A phenylalanine on a strand near the target's C-terminus sits in a hydrophobic patch, with charged side chains close by. The target is a bacterial MoaD/ThiS family protein, and the binder is an antibody Fv. All structures and binding effects here come from computational prediction rather than measurement.

Target: MQIEIKLFTQLKQYLPDPALVGSSRLLEIAEPATVKDVFKKLGIPLEMPKVIMINERQGAMDDELAANDRLTIFPSVGGG

Starting design: VH: EVQLVESGGGLVQPGGSLRLSCAASGFTISGYYMSWVRQAPGKGLEWVATIDNFRGKLYYLDSVKGRFTISRDSSKNTLYLQMNSLRAEDTAVYYCAPLYPDDFDYWGQGTLVTVSS VL: DIQMTQSPSSLSASVGDRVTITCKASQNISYSFAWYQQKPGKAPKTLIYLAYLLQTGVPSRFSGSGSGTDFTLTISSLQPEDFATYFCLQTYSPPVTFGQGTKVEIK

In silico complex, binder last:
Amino acid sequence: MQIEIKLFTQLKQYLPDPALVGSSRLLEIAEPATVKDVFKKLGIPLEMPKVIMINERQGAMDDELAANDRLTIFPSVGGG
Amino acid sequence: EVQLVESGGGLVQPGGSLRLSCAASGFTISGYYMSWVRQAPGKGLEWVATIDNFRGKLYYLDSVKGRFTISRDSSKNTLYLQMNSLRAEDTAVYYCAPLYPDDFDYWGQGTLVTVSS
Amino acid sequence: DIQMTQSPSSLSASVGDRVTITCKASQNISYSFAWYQQKPGKAPKTLIYLAYLLQTGVPSRFSGSGSGTDFTLTISSLQPEDFATYFCLQTYSPPVTFGQGTKVEIK
Repeated sequence: MQIEIKLFTQLKQYLPDPALVGSSRLLEIAEPATVKDVFKKLGIPLEMPKVIMINERQGAMDDELAANDRLTIFPSVGGG
Repeated sequence: EVQLVESGGGLVQPGGSLRLSCAASGFTISGYYMSWVRQAPGKGLEWVATIDNFRGKLYYLDSVKGRFTISRDSSKNTLYLQMNSLRAEDTAVYYCAPLYPDDFDYWGQGTLVTVSS
Repeated sequence: DIQMTQSPSSLSASVGDRVTITCKASQNISYSFAWYQQKPGKAPKTLIYLAYLLQTGVPSRFSGSGSGTDFTLTISSLQPEDFATYFCLQTYSPPVTFGQGTKVEIK
């Protein structure tokens, strides 16, 4: 399935083709997939402080993704 | 460099039509949520329409539904707003922008639409 | 529809002042929130996205905070170039909505 992923700030280094302009990419991933599966596929550290958004709503690491979901990840303020 | 250039504004009578264009360079518009936002003279910002390529959905402000059509031409990297049955209330500067955040800021300069007798 | 209410509608401040602008959403919008700056005769410019992330090229005197329903833009030390109108925006759910704007005037 295909999803849109958006990674901001220091997380941009984990995007496919991180030198390309912008924070958004289309990502192909096998169904079923969770947010955690995306982290593993991209090599994002699981323990970093972060906010996870799915389709503009707050999400969590164990949430399942659907085709054409927009997954947005960015660092937490204040370490937590 | 990233640029958005709006065009196609002008003076039109009520009930008339205009097509606005937003030519993009430095990025591919089909990879983004593209929106039209308008601002009446001396007024605030009002969202008009969005094209969501990933979900194949179009969203419109209620007051423009059935009159305005957002579209794009990928070969020209250009966003369009077809405006029909224009009313005096549609008088505004029209901007195109992705609106959804990215690590760089995109707004065009705007194009003025004046609807009056 | 989600209503975005800014406070104040206008303010006057001196260079060097700390300025705070608030925006309240009529429902929980999580972090789907941004602040824009607009100078007379110019297009809007993004200051803050995802409630607290500073847009590239925006001075560090600007900061954003909040989530859910209550959001704040702070200018830690107002500069002459910060004379502008400020708008908040929600992108949580269509229709996409802006606050009514806050005009900041330099004394």

Numbering is sequential along each chain. Binder residues are marked HC or LC for heavy or light chain, and unmarked residues belong to the target. Initially the LC covers that phenylalanine, Phe74, and nearby Phe8, while the HC reaches Lys12, the Val21 loop and Arg70. Each variant is compared with the parent, the best design so far.

The first variant combines HC D102E with LC I29V+Y31I+Y92G. HC Asp102 hydrogen-bonds to Ser23 and Ser24, LC Ile29 has no steady contact, LC Tyr31 lies against Val51, Met53 and Phe74, and LC Tyr92 against Glu56 and Arg57. Predicted affinity is much lower, and no reliable pose emerges. Removing two aromatic rings probably costs packing, but the replacements cannot be judged separately.

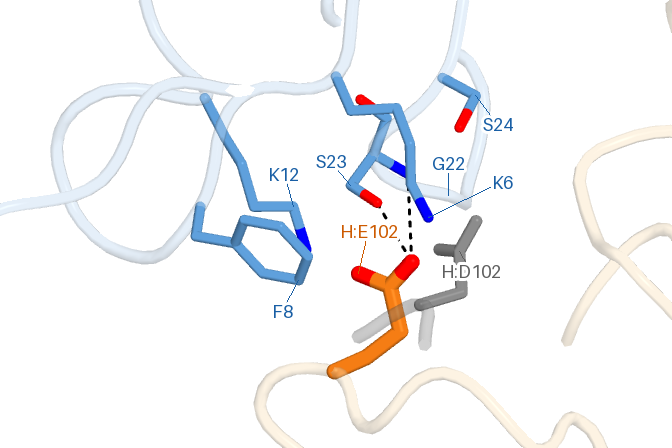
HC D102E near Gly22, Ser23 and Ser24, with the old side chain gray, the new one orange and target residues blue. Only one of the repeated predictions is pictured each time, with dashes for its possible hydrogen bonds; some don't hold up in repeat predictions, and the text doesn't count them.

HC T28S removes a methyl group from a CDR-H1 residue with no steady target contact. Predicted binding is essentially unchanged, and the parent stays. The serine makes no lasting contact either, which may explain the tolerance.

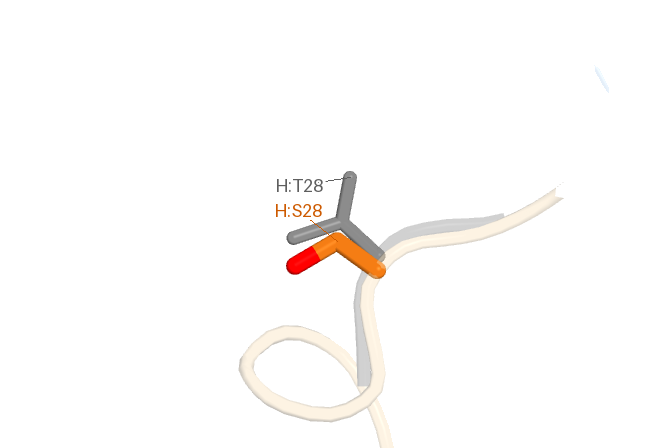
HC T28S, with no target residue close enough to draw.

Next comes HC G31L+Y33H+L99I with LC S30H. HC Gly31 and HC Leu99 lack steady contacts, HC Tyr33 hydrogen-bonds to Arg70, and LC Ser30 rests on Met53. The set is predicted to improve binding and becomes the parent. HC His33 keeps the Arg70 bond, HC Leu31 grazes Ser24, and HC Ile99 stays off the target. LC His30 packs against Arg57 and hydrogen-bonds to the Gln58 backbone. Its longer reach may help, although no replacement is isolated.

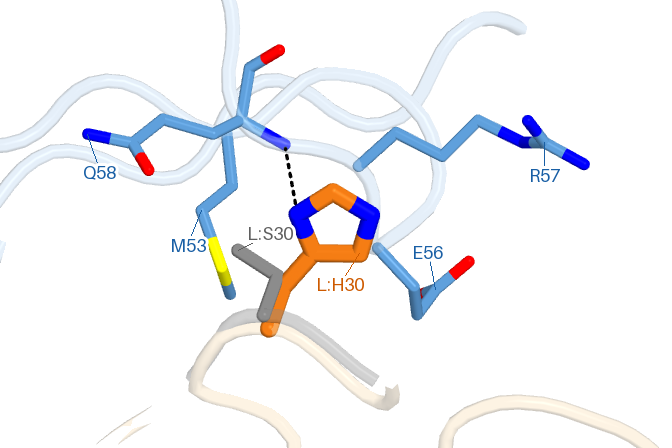
LC S30H beside Met53, Glu56, Arg57 and Gln58.

HC R55E+D102V reverses one charge and removes another. In this parent, HC Arg55 only brushes Asn68, and HC Asp102 lightly touches Phe8, Ser23 and Ser24. The pair is expected to reduce affinity sharply. The model cannot place the variant with confidence, and such faint contacts hardly explain the loss, though the charges themselves may matter.

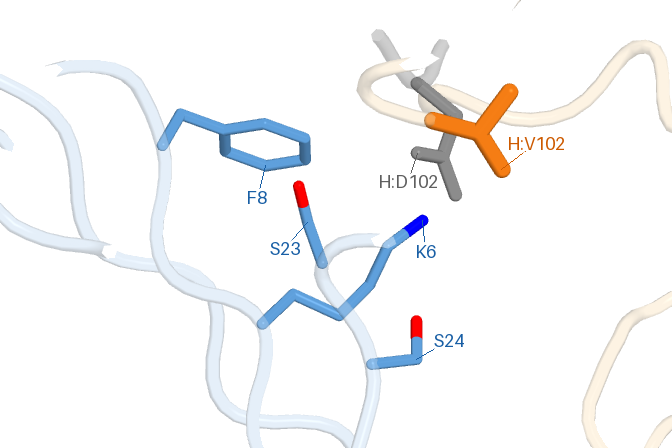
HC D102V laid onto the parent's pose, near Lys6, Phe8, Ser23 and Ser24.

LC Y52T replaces a CDR-L2 tyrosine that packs against Phe74, Ser76 and Val77 and hydrogen-bonds to the Pro75 backbone. This is computed to be highly unfavorable, leaving no dependable pose. Threonine also has a hydroxyl, but is probably too short to reach that backbone or cover the surface the ring did.

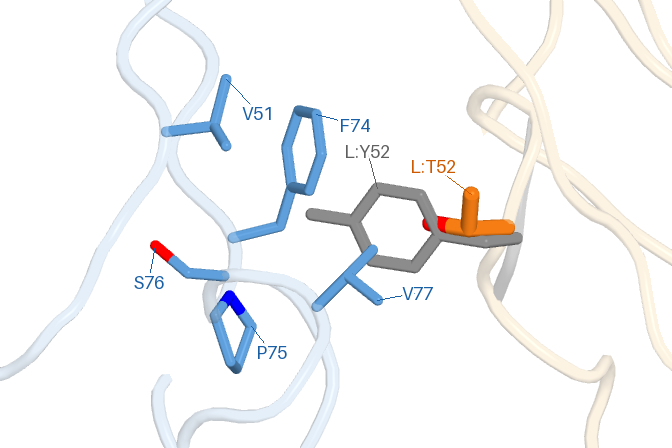
LC Y52T laid onto the parent's pose, near Phe74, Pro75, Ser76 and Val77.

In LC L50I+Y92W, the leucine being replaced lies against Phe8 and Phe74, while the tyrosine packs on Glu56 and Arg57 and hydrogen-bonds to the latter. The variant is far inferior by the score, and its placement is uncertain. Both changes look conservative, yet isoleucine branches closer to the backbone, and tryptophan is bulkier and lacks the hydroxyl. Either could spoil the fit.

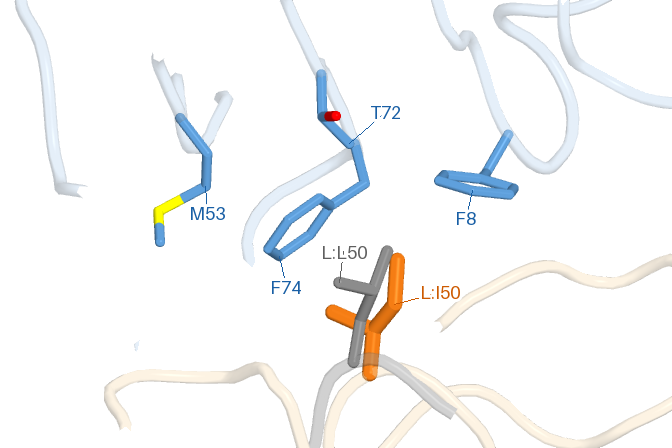
LC L50I beside Phe8, Met53, Thr72 and Phe74.

LC S32T+Y92D changes the same tyrosine, along with a serine that skims Met53 and Glu56. Binding is predicted to be severely impaired. LC Thr32 packs on Glu56, but LC Asp92 only grazes it and loses Arg57, and LC His30 gives up its Gln58 bond. A short acid beside Glu56 is plausibly a poor substitute for the ring, though the threonine may contribute.

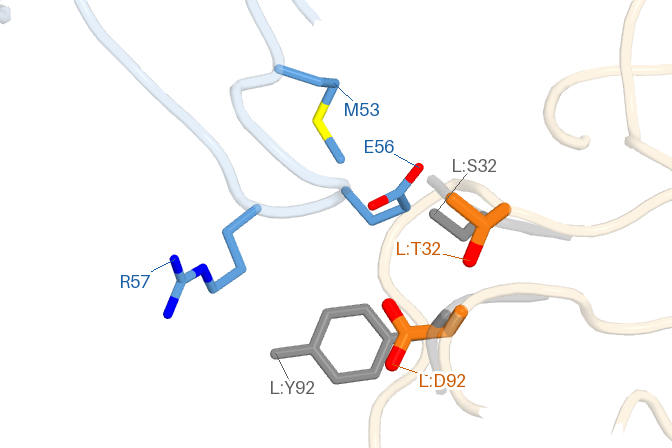
LC S32T+Y92D near Met53, Glu56 and Arg57.

The next variant carries HC F54Y+R55L+D103L and LC Y49V. HC Phe54 rests on Glu4 and Leu26, HC Arg55 brushes Asn68, HC Asp103 forms a salt bridge with Lys12, and LC Tyr49 packs against Phe8. Predicted affinity falls steeply. HC Tyr54 keeps the same partners, but neither leucine holds a contact, and LC Val49 scarcely reaches Phe8. The lost salt bridge and aromatic packing are likely causes.

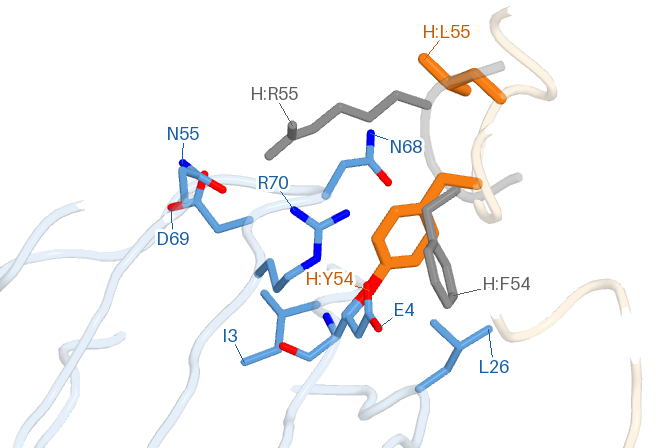
HC F54Y+R55L near Glu4, Leu26, Asn55, Asn68 and Arg70.

HC F54Y now joins LC Y52G, adding a hydroxyl to the ring on Glu4 and Leu26 while deleting the side chain on Phe74, Ser76 and Val77. The combination is computed to be strongly unfavorable, with no trustworthy pose. Since shortening LC Tyr52 alone had a similar effect, the glycine could account for this by itself.

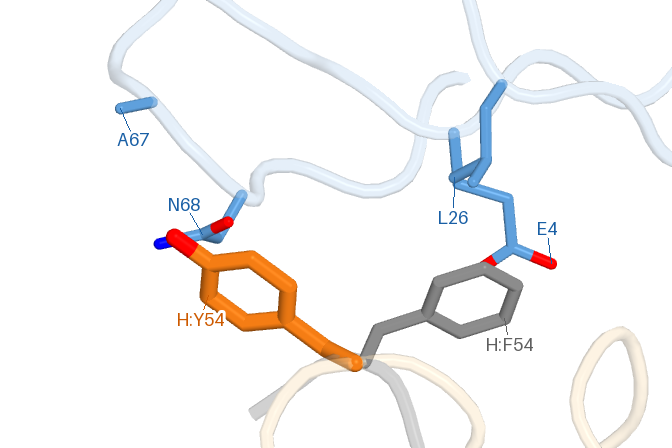
HC F54Y laid onto the parent's pose, near Glu4, Leu26, Ala67 and Asn68.

LC P95S replaces a CDR-L3 proline that has no steady contact with the target. It is expected to enhance affinity and is carried forward. The serine stays off the target too, while HC Pro101 loses its backbone bond to Lys6 and HC Arg55 approaches Arg70. These contacts do not explain the gain; a less constrained loop is one possibility.

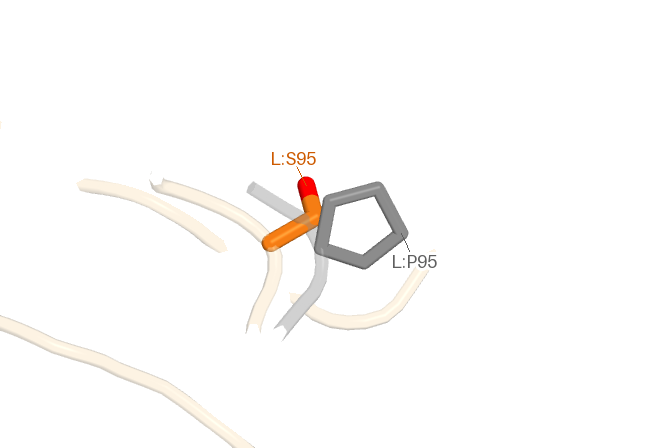
LC P95S, with no target residue within drawing range.

HC D52N with LC L50I neutralizes an aspartate at the edge of Arg70 and again reshapes the leucine on Phe8 and Phe74. Predicted affinity is far lower. Both new residues keep the old partners, but HC Arg55 loses hydrogen bonds to Asn55 and the Asn68 backbone. The aspartate's charge may help two arginines sit close together, although the isoleucine remains a suspect.

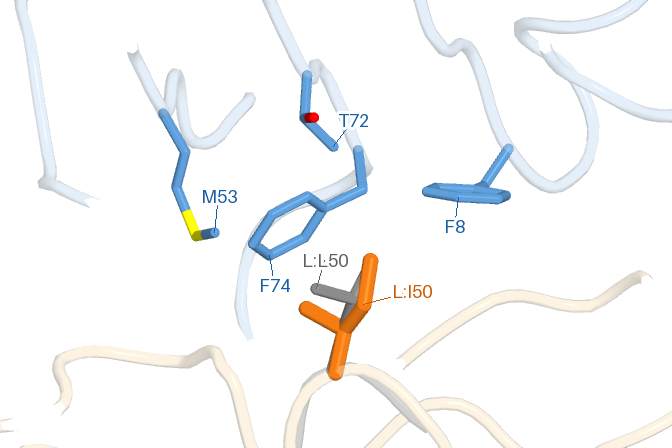
LC L50I with Phe8, Met53, Thr72 and Phe74.

Another variant brings together HC F54Y+D103E+F104G and LC H30R. HC Phe54 now contacts Ile3, Glu4, Leu26 and Asn68, HC Asp103 pairs with Lys12 and touches Phe8 and Ser23, HC Phe104 covers Val21, and LC His30 meets Arg57 and Gln58. The result is much inferior by the score, without a settled pose. Uncovering Val21 or putting an arginine beside Arg57 could each be costly.

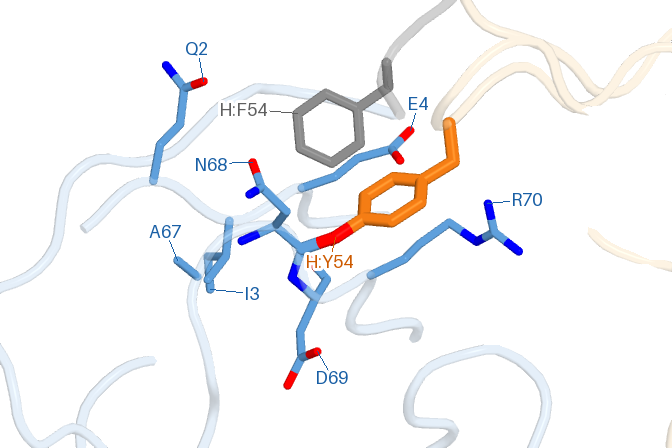
HC F54Y near Ile3, Glu4, Asn68 and Arg70.

LC V96P puts proline at a CDR-L3 position with no lasting target contact. The score hardly moves, so the parent is retained. The proline also stays clear of the target. HC Pro101 and HC Asp102 gain bonds to Lys6 and Ser23, respectively, while HC Asp103 leaves Phe8, apparently with little net effect.

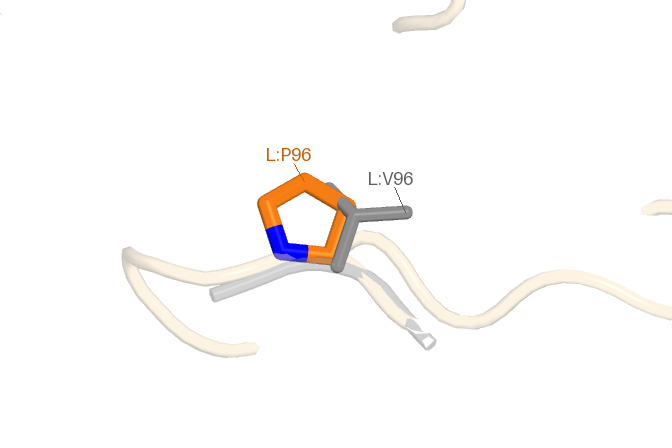
LC V96P, with no target residue near enough to show.

LC S32K puts a long, positive side chain where serine lightly touches Met53 and Glu56. This is predicted to impair binding greatly. The lysine forms a salt bridge with Glu56, but also lies close to Lys6, and HC Arg55 loses its Asn55 bond. Repulsion or crowding may outweigh the new pairing, so a salt bridge must be judged together with its neighbors.

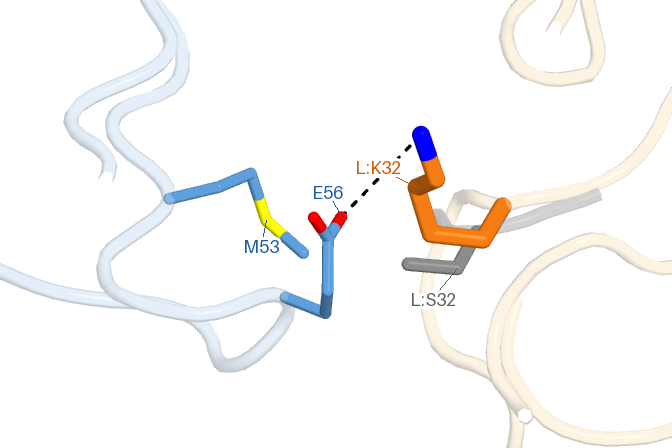
LC S32K beside Met53 and Glu56.

HC T28S+Y32L pairs replacement of the noncontacting threonine with that of a tyrosine hydrogen-bonded to the Val21 backbone. Predicted affinity is higher, and both are kept. HC Ser28 remains off the target, while HC Leu32 and HC Phe27 now pack against Val21, and HC His33 loses its Arg70 bond. Because HC T28S alone was neutral in an earlier parent, the leucine probably supplies the gain through hydrophobic contact.

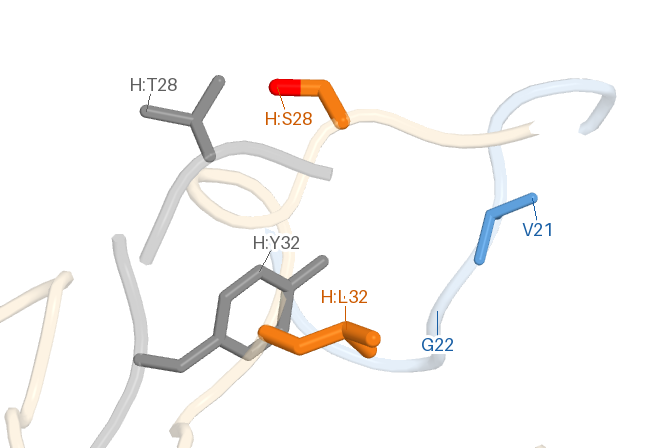
HC T28S+Y32L near Val21 and Gly22.

This variant is the best overall. It carries HC T28S+G31L+Y32L+Y33H+L99I and LC S30H+P95S, has a confidently modeled interface, and is far superior to the starting design by the score.

Final design: VH: EVQLVESGGGLVQPGGSLRLSCAASGFSISLLHMSWVRQAPGKGLEWVATIDNFRGKLYYLDSVKGRFTISRDSSKNTLYLQMNSLRAEDTAVYYCAPIYPDDFDYWGQGTLVTVSS VL: DIQMTQSPSSLSASVGDRVTITCKASQNIHYSFAWYQQKPGKAPKTLIYLAYLLQTGVPSRFSGSGSGTDFTLTISSLQPEDFATYFCLQTYSPSVTFGQGTKVEIK

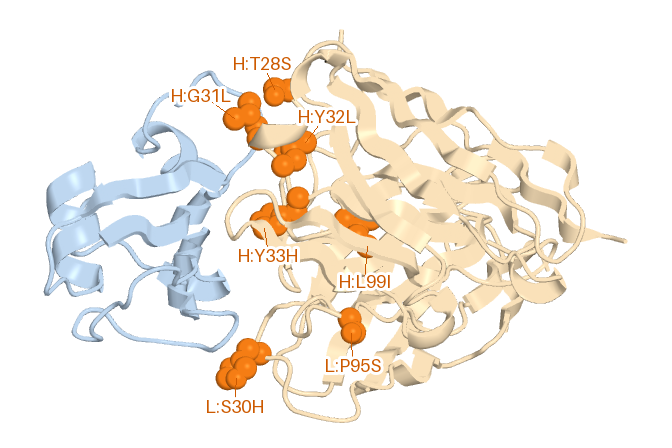
The final complex, with the target pale blue, the binder pale orange and side chains that differ from the start as orange spheres.

The predictions favor broad aromatic and aliphatic cover of the patch around Phe8 and Phe74, supplied by LC Tyr31, LC Tyr49, LC Leu50, LC Tyr52 and LC Leu53. The evidence is clearest for the long, hydrogen-bonding ring of LC Tyr52. They also favor hydrophobic side chains against Leu20 and Val21, from HC Phe27, HC Leu31, HC Leu32 and HC Phe104, and an aromatic HC Phe54 against Leu26.

On the polar surface, the best model pairs HC Asp102 with Lys6, HC Asp103 with Lys12 and HC Asp52 with Arg70. Hydrogen-bonding rings complete it: HC His33 at Glu4, HC Tyr100 at Glu56 and Arg70, and LC His30 and LC Tyr92 around Arg57. Small LC Ser32 and noncontacting LC Ser95 are both preferred. The predictions argue against shortening LC Tyr52 or placing lysine at LC position 32. They also discourage replacing those aspartates, LC Leu50 or LC Tyr92, though those changes appear only in combinations.